Shaping a minibinder for the FHA domain-containing protein FhaB

The surface this binder covers on FhaB is part strand and part loop. The strands present leucine, valine and phenylalanine side chains, while the loops mix prolines with arginines and small polar residues. The 79-residue minibinder meets this surface with two helices and the loop between them. All structures and binding outcomes here are computed predictions, not measurements.

Target sequence: MDTSRGQIIVQLQGATVQTVDLTADSLTIGRVPDNGLVLPIPPVSRHHAELRLTAQGPVITDLGSTNGTYVGGVRLVAHQEFPLIPGIPVQIGPFVLTYSPT

Starting binder sequence: QEEELEALRIILQFFEAYRKLRAELGEDEEIEWEDDDDDFIWDPNYSMAEIVEIFKKYFPKILKALKRKLAKKKKKKKQ

A model of the two together, with the target as the first chain:
């Protein structure tokens, strides 16, 4: 049963360009179209990051990206899960992603 | 500020075009797509106009791949 667990708001230069509902247990993020969240420009890796919905809330994992994934200005360690906190920005290339639980 | 708003509007049009093509193709349809090597390092000091130029250079490739897949799907559904 797919139930919305909130959404990811994608911004570029402070303007919302995409909003994605979190209905599956995982969401891949990258520049190519086989990702669940597609950020289609070269500064984003083909398979850049993965978001998983856990019992404790969503977590994000960088998949060894070229330019990195930043949370609150701090670069994530590749392949290490990090909690998504509402209002704390995640940066992937020029995009800023924010988790909104409702 | 009018120039920044115009640049943003162009980027939003790209995302809208992508969503329309994706909706016609089907959200579950898998796209096989190989892109070329890319050593583009992100520079946070890019202006909105420079970001638009990056989008204009790359976005047509992804839209073209979706259009090609959609055309193939239409041929297969011809019964």
């Amino acid at each position: 049963m797919d139930t919305s667990r909130g959404q990811i708001i994608v911004q570029l230069q402070g303007a919302t360009v995409q909003t994605v509902d979190l209905t599956a247990d995982s969401l891949t993020i990258g520049r190519v179209p086989d990702n669940g969240l597609v950020l289609p420009i070269p500064p984003v890796s083909r398979h850049h990051a993965e978001l998983r919905l856990t019992a404790q809330g969503p977590v994000i994992t960088d998949l060894g990206s070229t330019n990195g994934t930043y949370v609150g200005g701090v670069r994530l360690v590749a392949h290490q899960e990090f909690p998504l906190i509402p209002g704390i920005p995640v940066q992937i290339g020029p995009f800023v992603l924010t988790y909104s639980p409702t | 500020q009018e120039e920044e708003l115009e640049a943003l509007r162009i980027i939003l049009q790209f995302f809208e075009a992508y969503r329309k093509l994706r909706a016609e193709l089907g959200e579950d349809e898998e796209i096989e797509w190989e892109d070329d090597d890319d050593d583009f390092i992100w520079d946070p000091n890019y202006s909105m106009a420079e970001i638009v130029e990056i989008f204009k250079k790359y976005f047509p490739k992804i839209l073209k791949a979706l259009k090609r897949k959609l055309a193939k799907k239409k041929k297969k559904k011809k019964q």

Each candidate is made from the running best and compared with it. Target residues are marked "target"; all others belong to the binder.

1. Q: In helix 2, M48 touches target L12 and Q13, and F55 touches target I41 and F95. True or false: M48E with F55I is predicted to bind less tightly than the starting design. A: True. The model cannot place this candidate reliably, so its contacts are unknown. Adding a charge and removing a ring beside nonpolar residues could both hurt.

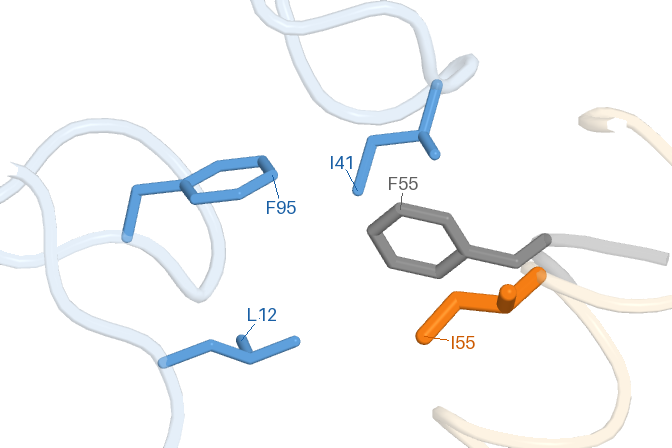
F55I near target L12, I41 and F95, with the candidate overlaid on the earlier pose (old side chain gray, new one orange, target residues blue). These views use one predicted model apiece and draw its polar contacts as dashes; the text follows the consensus of the predictions, so the two can differ.

2. Q: I11, in helix 1, rests against target L12. Is I11V cause for worry? A: No, predicted binding is about the same, and the starting design stays. V11 keeps the contact, suggesting that the lost methyl group is dispensable. Elsewhere, D39 gains a hydrogen bond to target S45 and touches target T66.

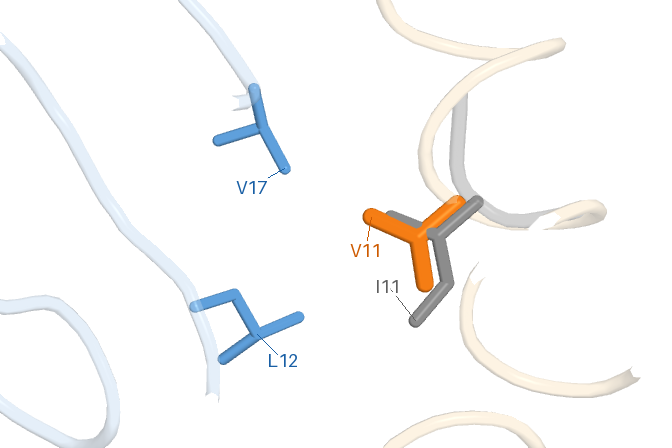
I11V beside target L12 and V17.

3. Q: Loop residues E30 and D37 have no lasting contact with the target. Would E30K with D37E tighten or loosen the predicted grip? A: Tighten it greatly, making this the running best. K30 stays free, while E37 forms a backbone hydrogen bond with target R31. D39 engages target S45 and T66, though similar contacts bring no gain in candidate 2. Y58 loses target R31, and F15 loses target P40. The loop may sit better, but neither mutation can be credited alone.

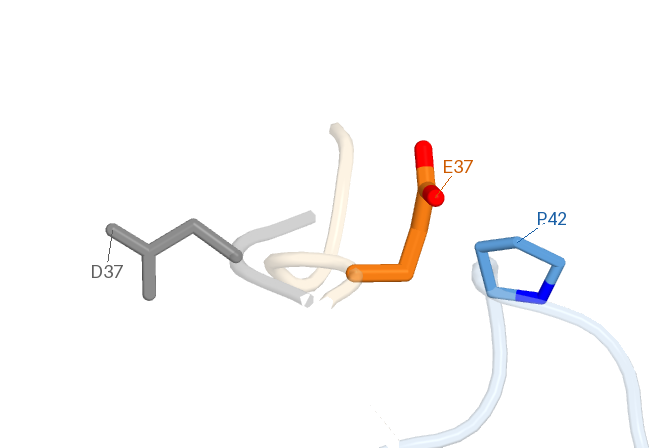
D37E beside target P42.

4. Q: In the loop, I31 touches target P33 and E37 has its backbone bond with target R31. Which way does predicted affinity move with I31V and E37P? A: Downward. Both contacts survive, and P37 adds one with target P42. However, D35 loses its salt bridge to target R31 and its packing against target V32 and R46, while D36 pairs with both arginines. Proline's rigidity may force a poorer loop arrangement.

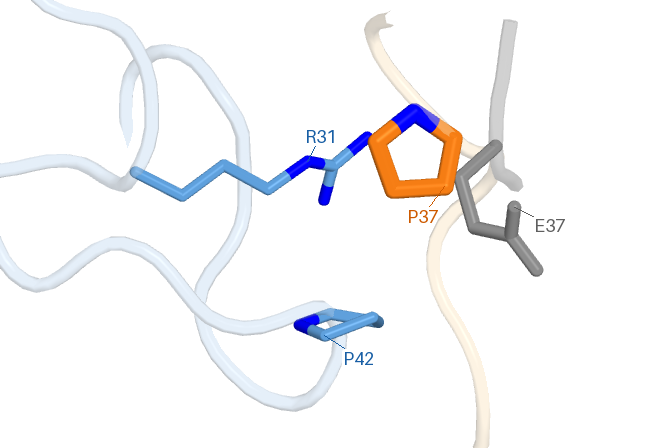
E37P beside target R31 and P42.

5. Q: Where does E37P alone, replacing the glutamate bonded to target R31, land relative to the running best? A: Far below it in predicted binding. P37 again keeps the backbone bond and touches target P42, and D36 again gains salt bridges as D35 loses contacts. Proline is therefore the likely culprit in candidate 4, where I31V may even soften the loss.

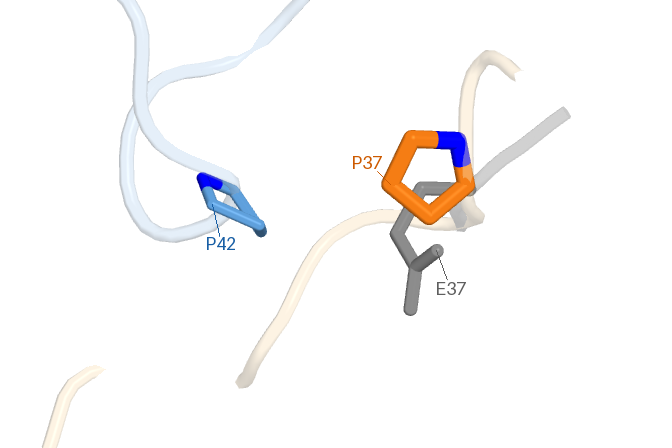
E37P beside target P42.

6. Q: Binder L12, in helix 1, touches target V17. F40, in the loop, lies against target P42 and P43 and has a backbone bond with target N67. True or false: L12F with F40N is predicted to bind less tightly. A: True. F12 only grazes target T16 and V17, while N40 keeps the old contacts and adds a backbone bond with target P42. The new ring may fit poorly, or asparagine may cover the prolines less well.

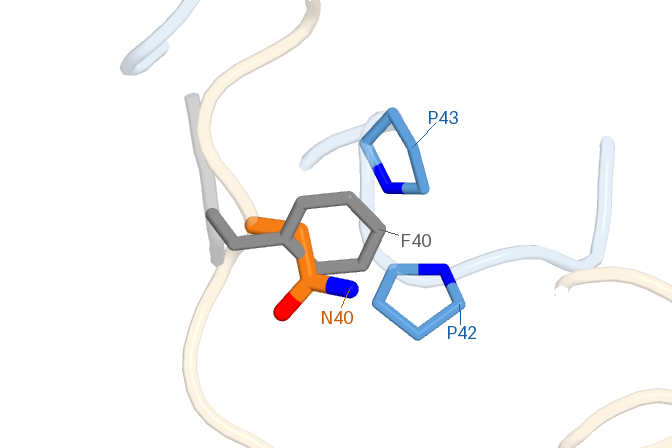
F40N beside target P42 and P43.

7. Q: Binder L12 touches target V17, and I31 touches target P33. Should L12R with I31V worry us? A: Yes, binding is predicted to worsen. Both contacts persist, and R12 adds a hydrogen bond to the backbone of target T16. The contacts alone do not explain the decline.

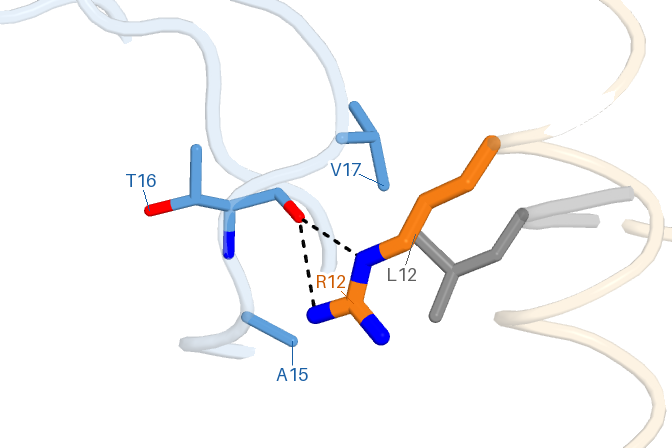
L12R beside target A15, T16 and V17.

8. Q: D39, in the loop, forms a salt bridge with target R31 and hydrogen bonds with target S45 and T66. Would D39N tighten or loosen the modelled grip? A: Loosen it. N39 merely brushes target T66. Asparagine is nearly the same size as aspartate, so the negative charge probably holds this polar cluster together.

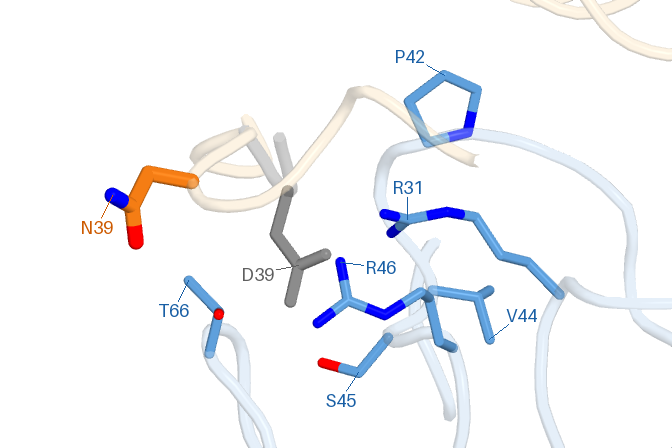
D39N among target R31, S45, R46 and T66.

9. Q: W33, in the loop, touches target V32 and P33, and I54, in helix 2, touches target I41. Which way does predicted affinity move with W33M and I54M? A: Upward, and this becomes the running best. M33 keeps only target P33, while M54 spans target I41 and P43. F15 and F55 pick up target P40, and D35 adds a backbone bond with target R46. Flexible methionines may settle better around the prolines, though their separate effects are unknown.

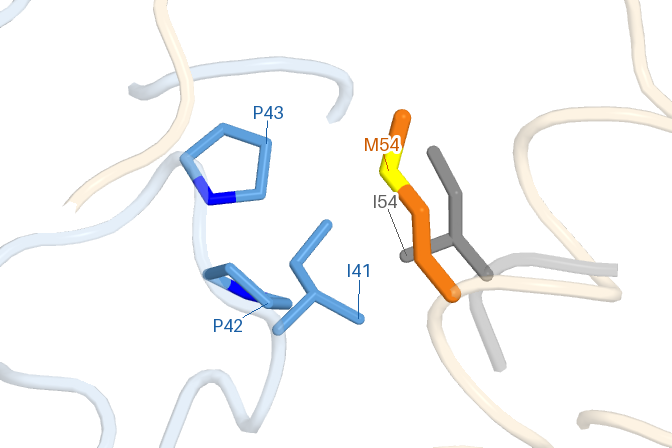
I54M beside target I41, P42 and P43.

10. Q: Y18, in helix 1, leans on target V38, and D39 engages target R31, S45 and T66. Where does Y18D with D39L land relative to the running best? A: Far below it, by prediction. D18 makes no stable contact, and L39 only touches target T66. Neighbouring loop residues also lose bonds to target R46 and P42. Each mutation seems mismatched, with a charge facing valine and a hydrocarbon facing polar groups.

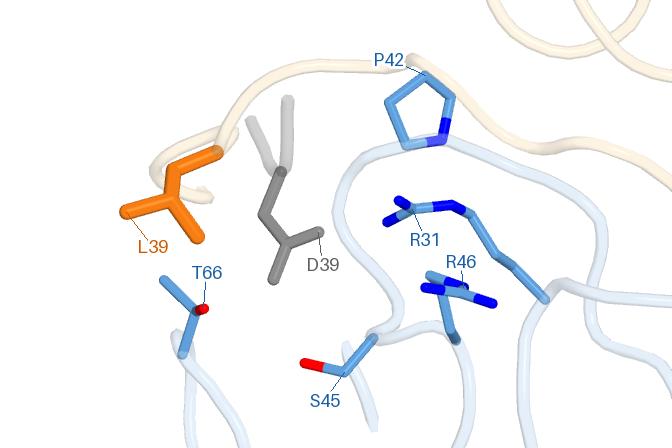
D39L among target R31, S45, R46 and T66.

11. Q: Y18 touches target V38, and I31 touches target P33. True or false: Y18G with I31M is predicted to bind less tightly. A: True, by a wide margin. M31 still meets target P33, but G18 has no lasting contact, and F55 loses target L12. Glycine removes a ring and may destabilize the helix, although M31 could share the blame.

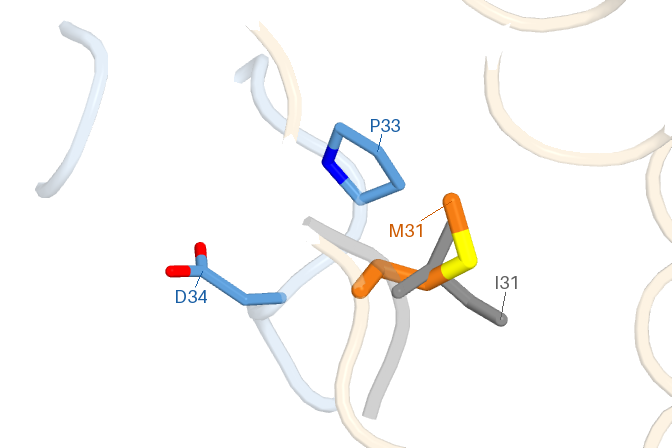
I31M beside target P33 and D34.

12. Q: F15, in helix 1, sits among target V17, Q18, P40 and F95, while loop residue D38 grazes target R31 and P42. Is F15V with D38G a threat to binding? A: Yes, predicted binding is much worse. V15 retains only target Q18, whereas G38 keeps the same faint contacts. Valine is probably too short to fill this nonpolar patch, and glycine may also slacken the loop.

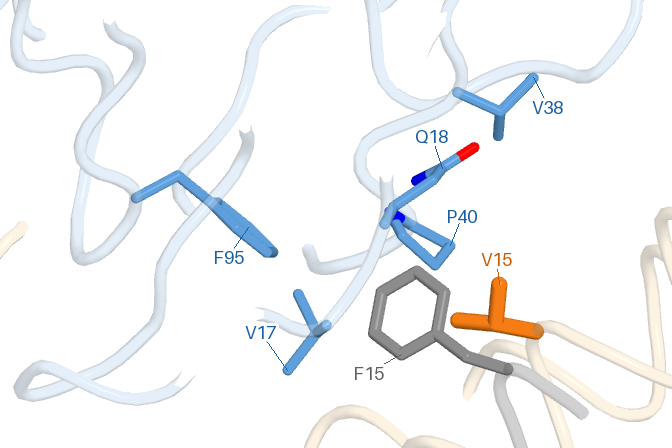
F15V among target V17, Q18, V38, P40 and F95.

13. Q: Binder L12 still rests on target V17. Would L12R alone tighten or loosen the predicted grip? A: Loosen it. R12 again keeps that contact and bonds to the backbone of target T16, but F15 loses target F95 and Y58 loses target P42. The hydrogen bond may not repay the cost of placing a charge against valine.

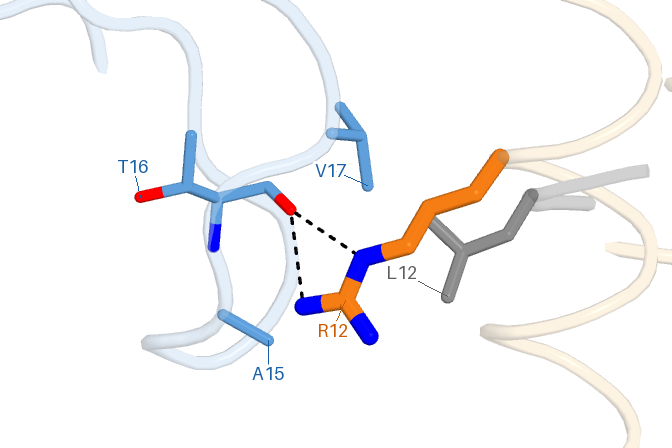
L12R beside target A15, T16 and V17.

14. Q: D35, in the loop, forms salt bridges with target R31 and R46 and touches target V32. Which way does predicted affinity move with D35E? A: Downward. E35 has the same charge but holds no steady contact. One extra methylene probably puts the carboxylate out of position for the arginines.

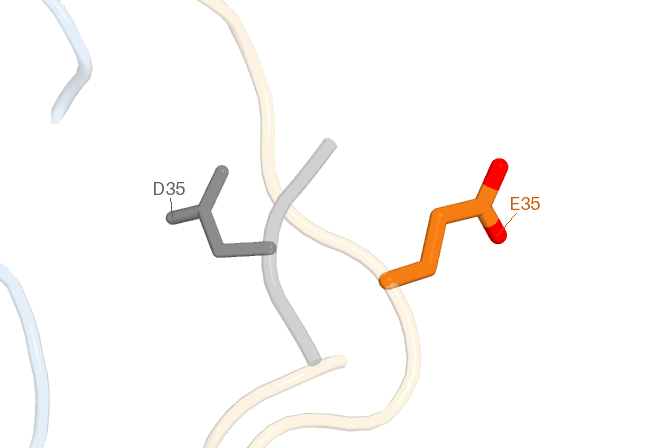
D35E, with the old binder overlaid on the new pose and no target residue near enough to draw.

15. Q: In helix 2, Y58 touches target R31, P40, I41 and P42, and I62 touches target P33. Where does Y58Q with I62L land relative to the running best? A: Far below it in predicted affinity. Q58 loses target P42, while L62 keeps target P33 and adds target P40. Glutamine is probably a poor substitute for a broad ring lying across prolines, though L62 may contribute.

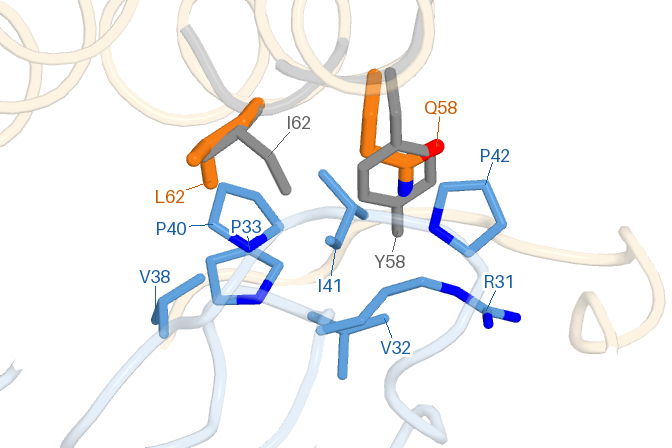
Y58Q and I62L near target R31, P33, P40, I41 and P42.

16. Q: Loop residue E32 makes no stable target contact. True or false: E32P is predicted to bind less tightly. A: False; predicted binding is roughly equal, and the running best stays. P32 also remains free, which may be why proline is tolerated here. R22 gains a hydrogen bond to the backbone of target P33, perhaps offsetting the bonds D35 loses with target R46.

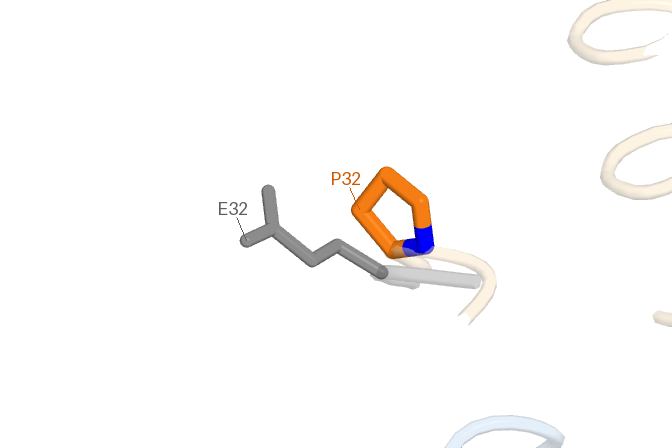
E32P, with no target residue near enough to draw.

17. Q: F15 contacts target V17, Q18, P40 and F95, and I62 contacts target P33. Should we worry about F15Q with I62L? A: Yes, predicted binding falls sharply. Q15 only skims target V17 and Q18, while L62 touches target P33 and P40. Lost aromatic packing is a likely cause, as in candidate 12, but I62L is not tested alone.

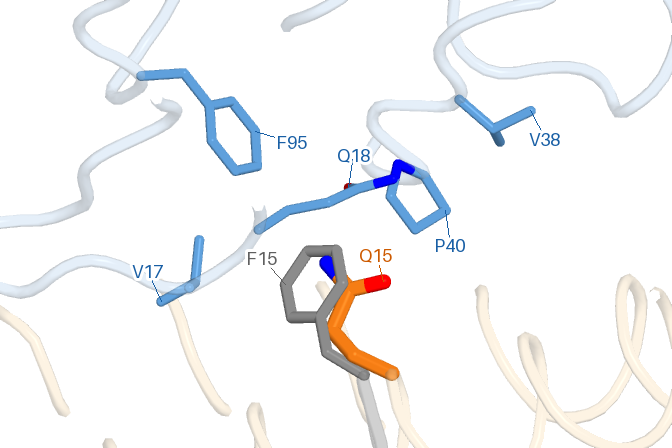
F15Q among target V17, Q18, V38, P40 and F95.

18. Q: I62 rests against target P33. Would I62V tighten or loosen the predicted grip? A: Tighten it, giving a new running best. V62 keeps target P33 and L66 now reaches it too, although F55 loses target P40. The smaller side chain may let this part of helix 2 settle closer.

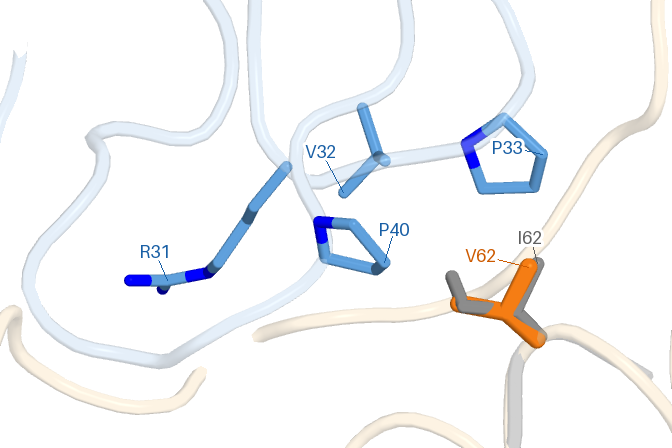
I62V beside target R31, V32, P33 and P40.

Candidate 18 is the overall best. It carries E30K, W33M, D37E, I54M and I62V, has a confidently modelled interface, and is predicted to bind far better than the starting design.

Final binder sequence: QEEELEALRIILQFFEAYRKLRAELGEDEKIEMEDDEDDFIWDPNYSMAEIVEMFKKYFPKVLKALKRKLAKKKKKKKQ

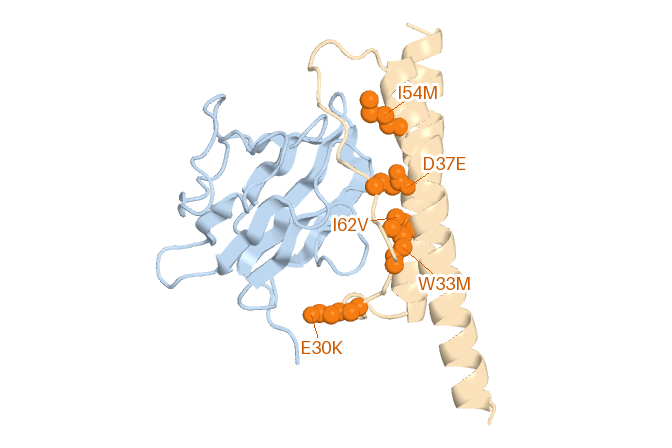
The final complex, with the target pale blue, the binder pale orange and side chains that differ from the start as orange spheres.

On the target's nonpolar surface, the predictions favor aromatic rings: F15 against target V17, P40 and F95, Y18 against target V38, F55 against target I41 and F95, F40 against target P42 and P43, and Y58 across target P40 to P42. The evidence for each comes from paired mutations. W42 also covers target P43 and P94, but is untested. Around these rings, the favored side chains are aliphatic: leucine at binder position 12, valine at 62, and methionines, as a pair, at 33 and 54.

Near target R31, S45, R46 and T66, the predictions favor a precisely placed acidic loop, with aspartate at binder positions 35 and 39 and glutamate at 37, introduced together with K30. They argue against lengthening D35, neutralizing D39, placing proline at 37 or arginine at 12, and trading the interface rings for small or polar side chains. An added hydrogen bond or salt bridge is not enough to ensure better predicted binding.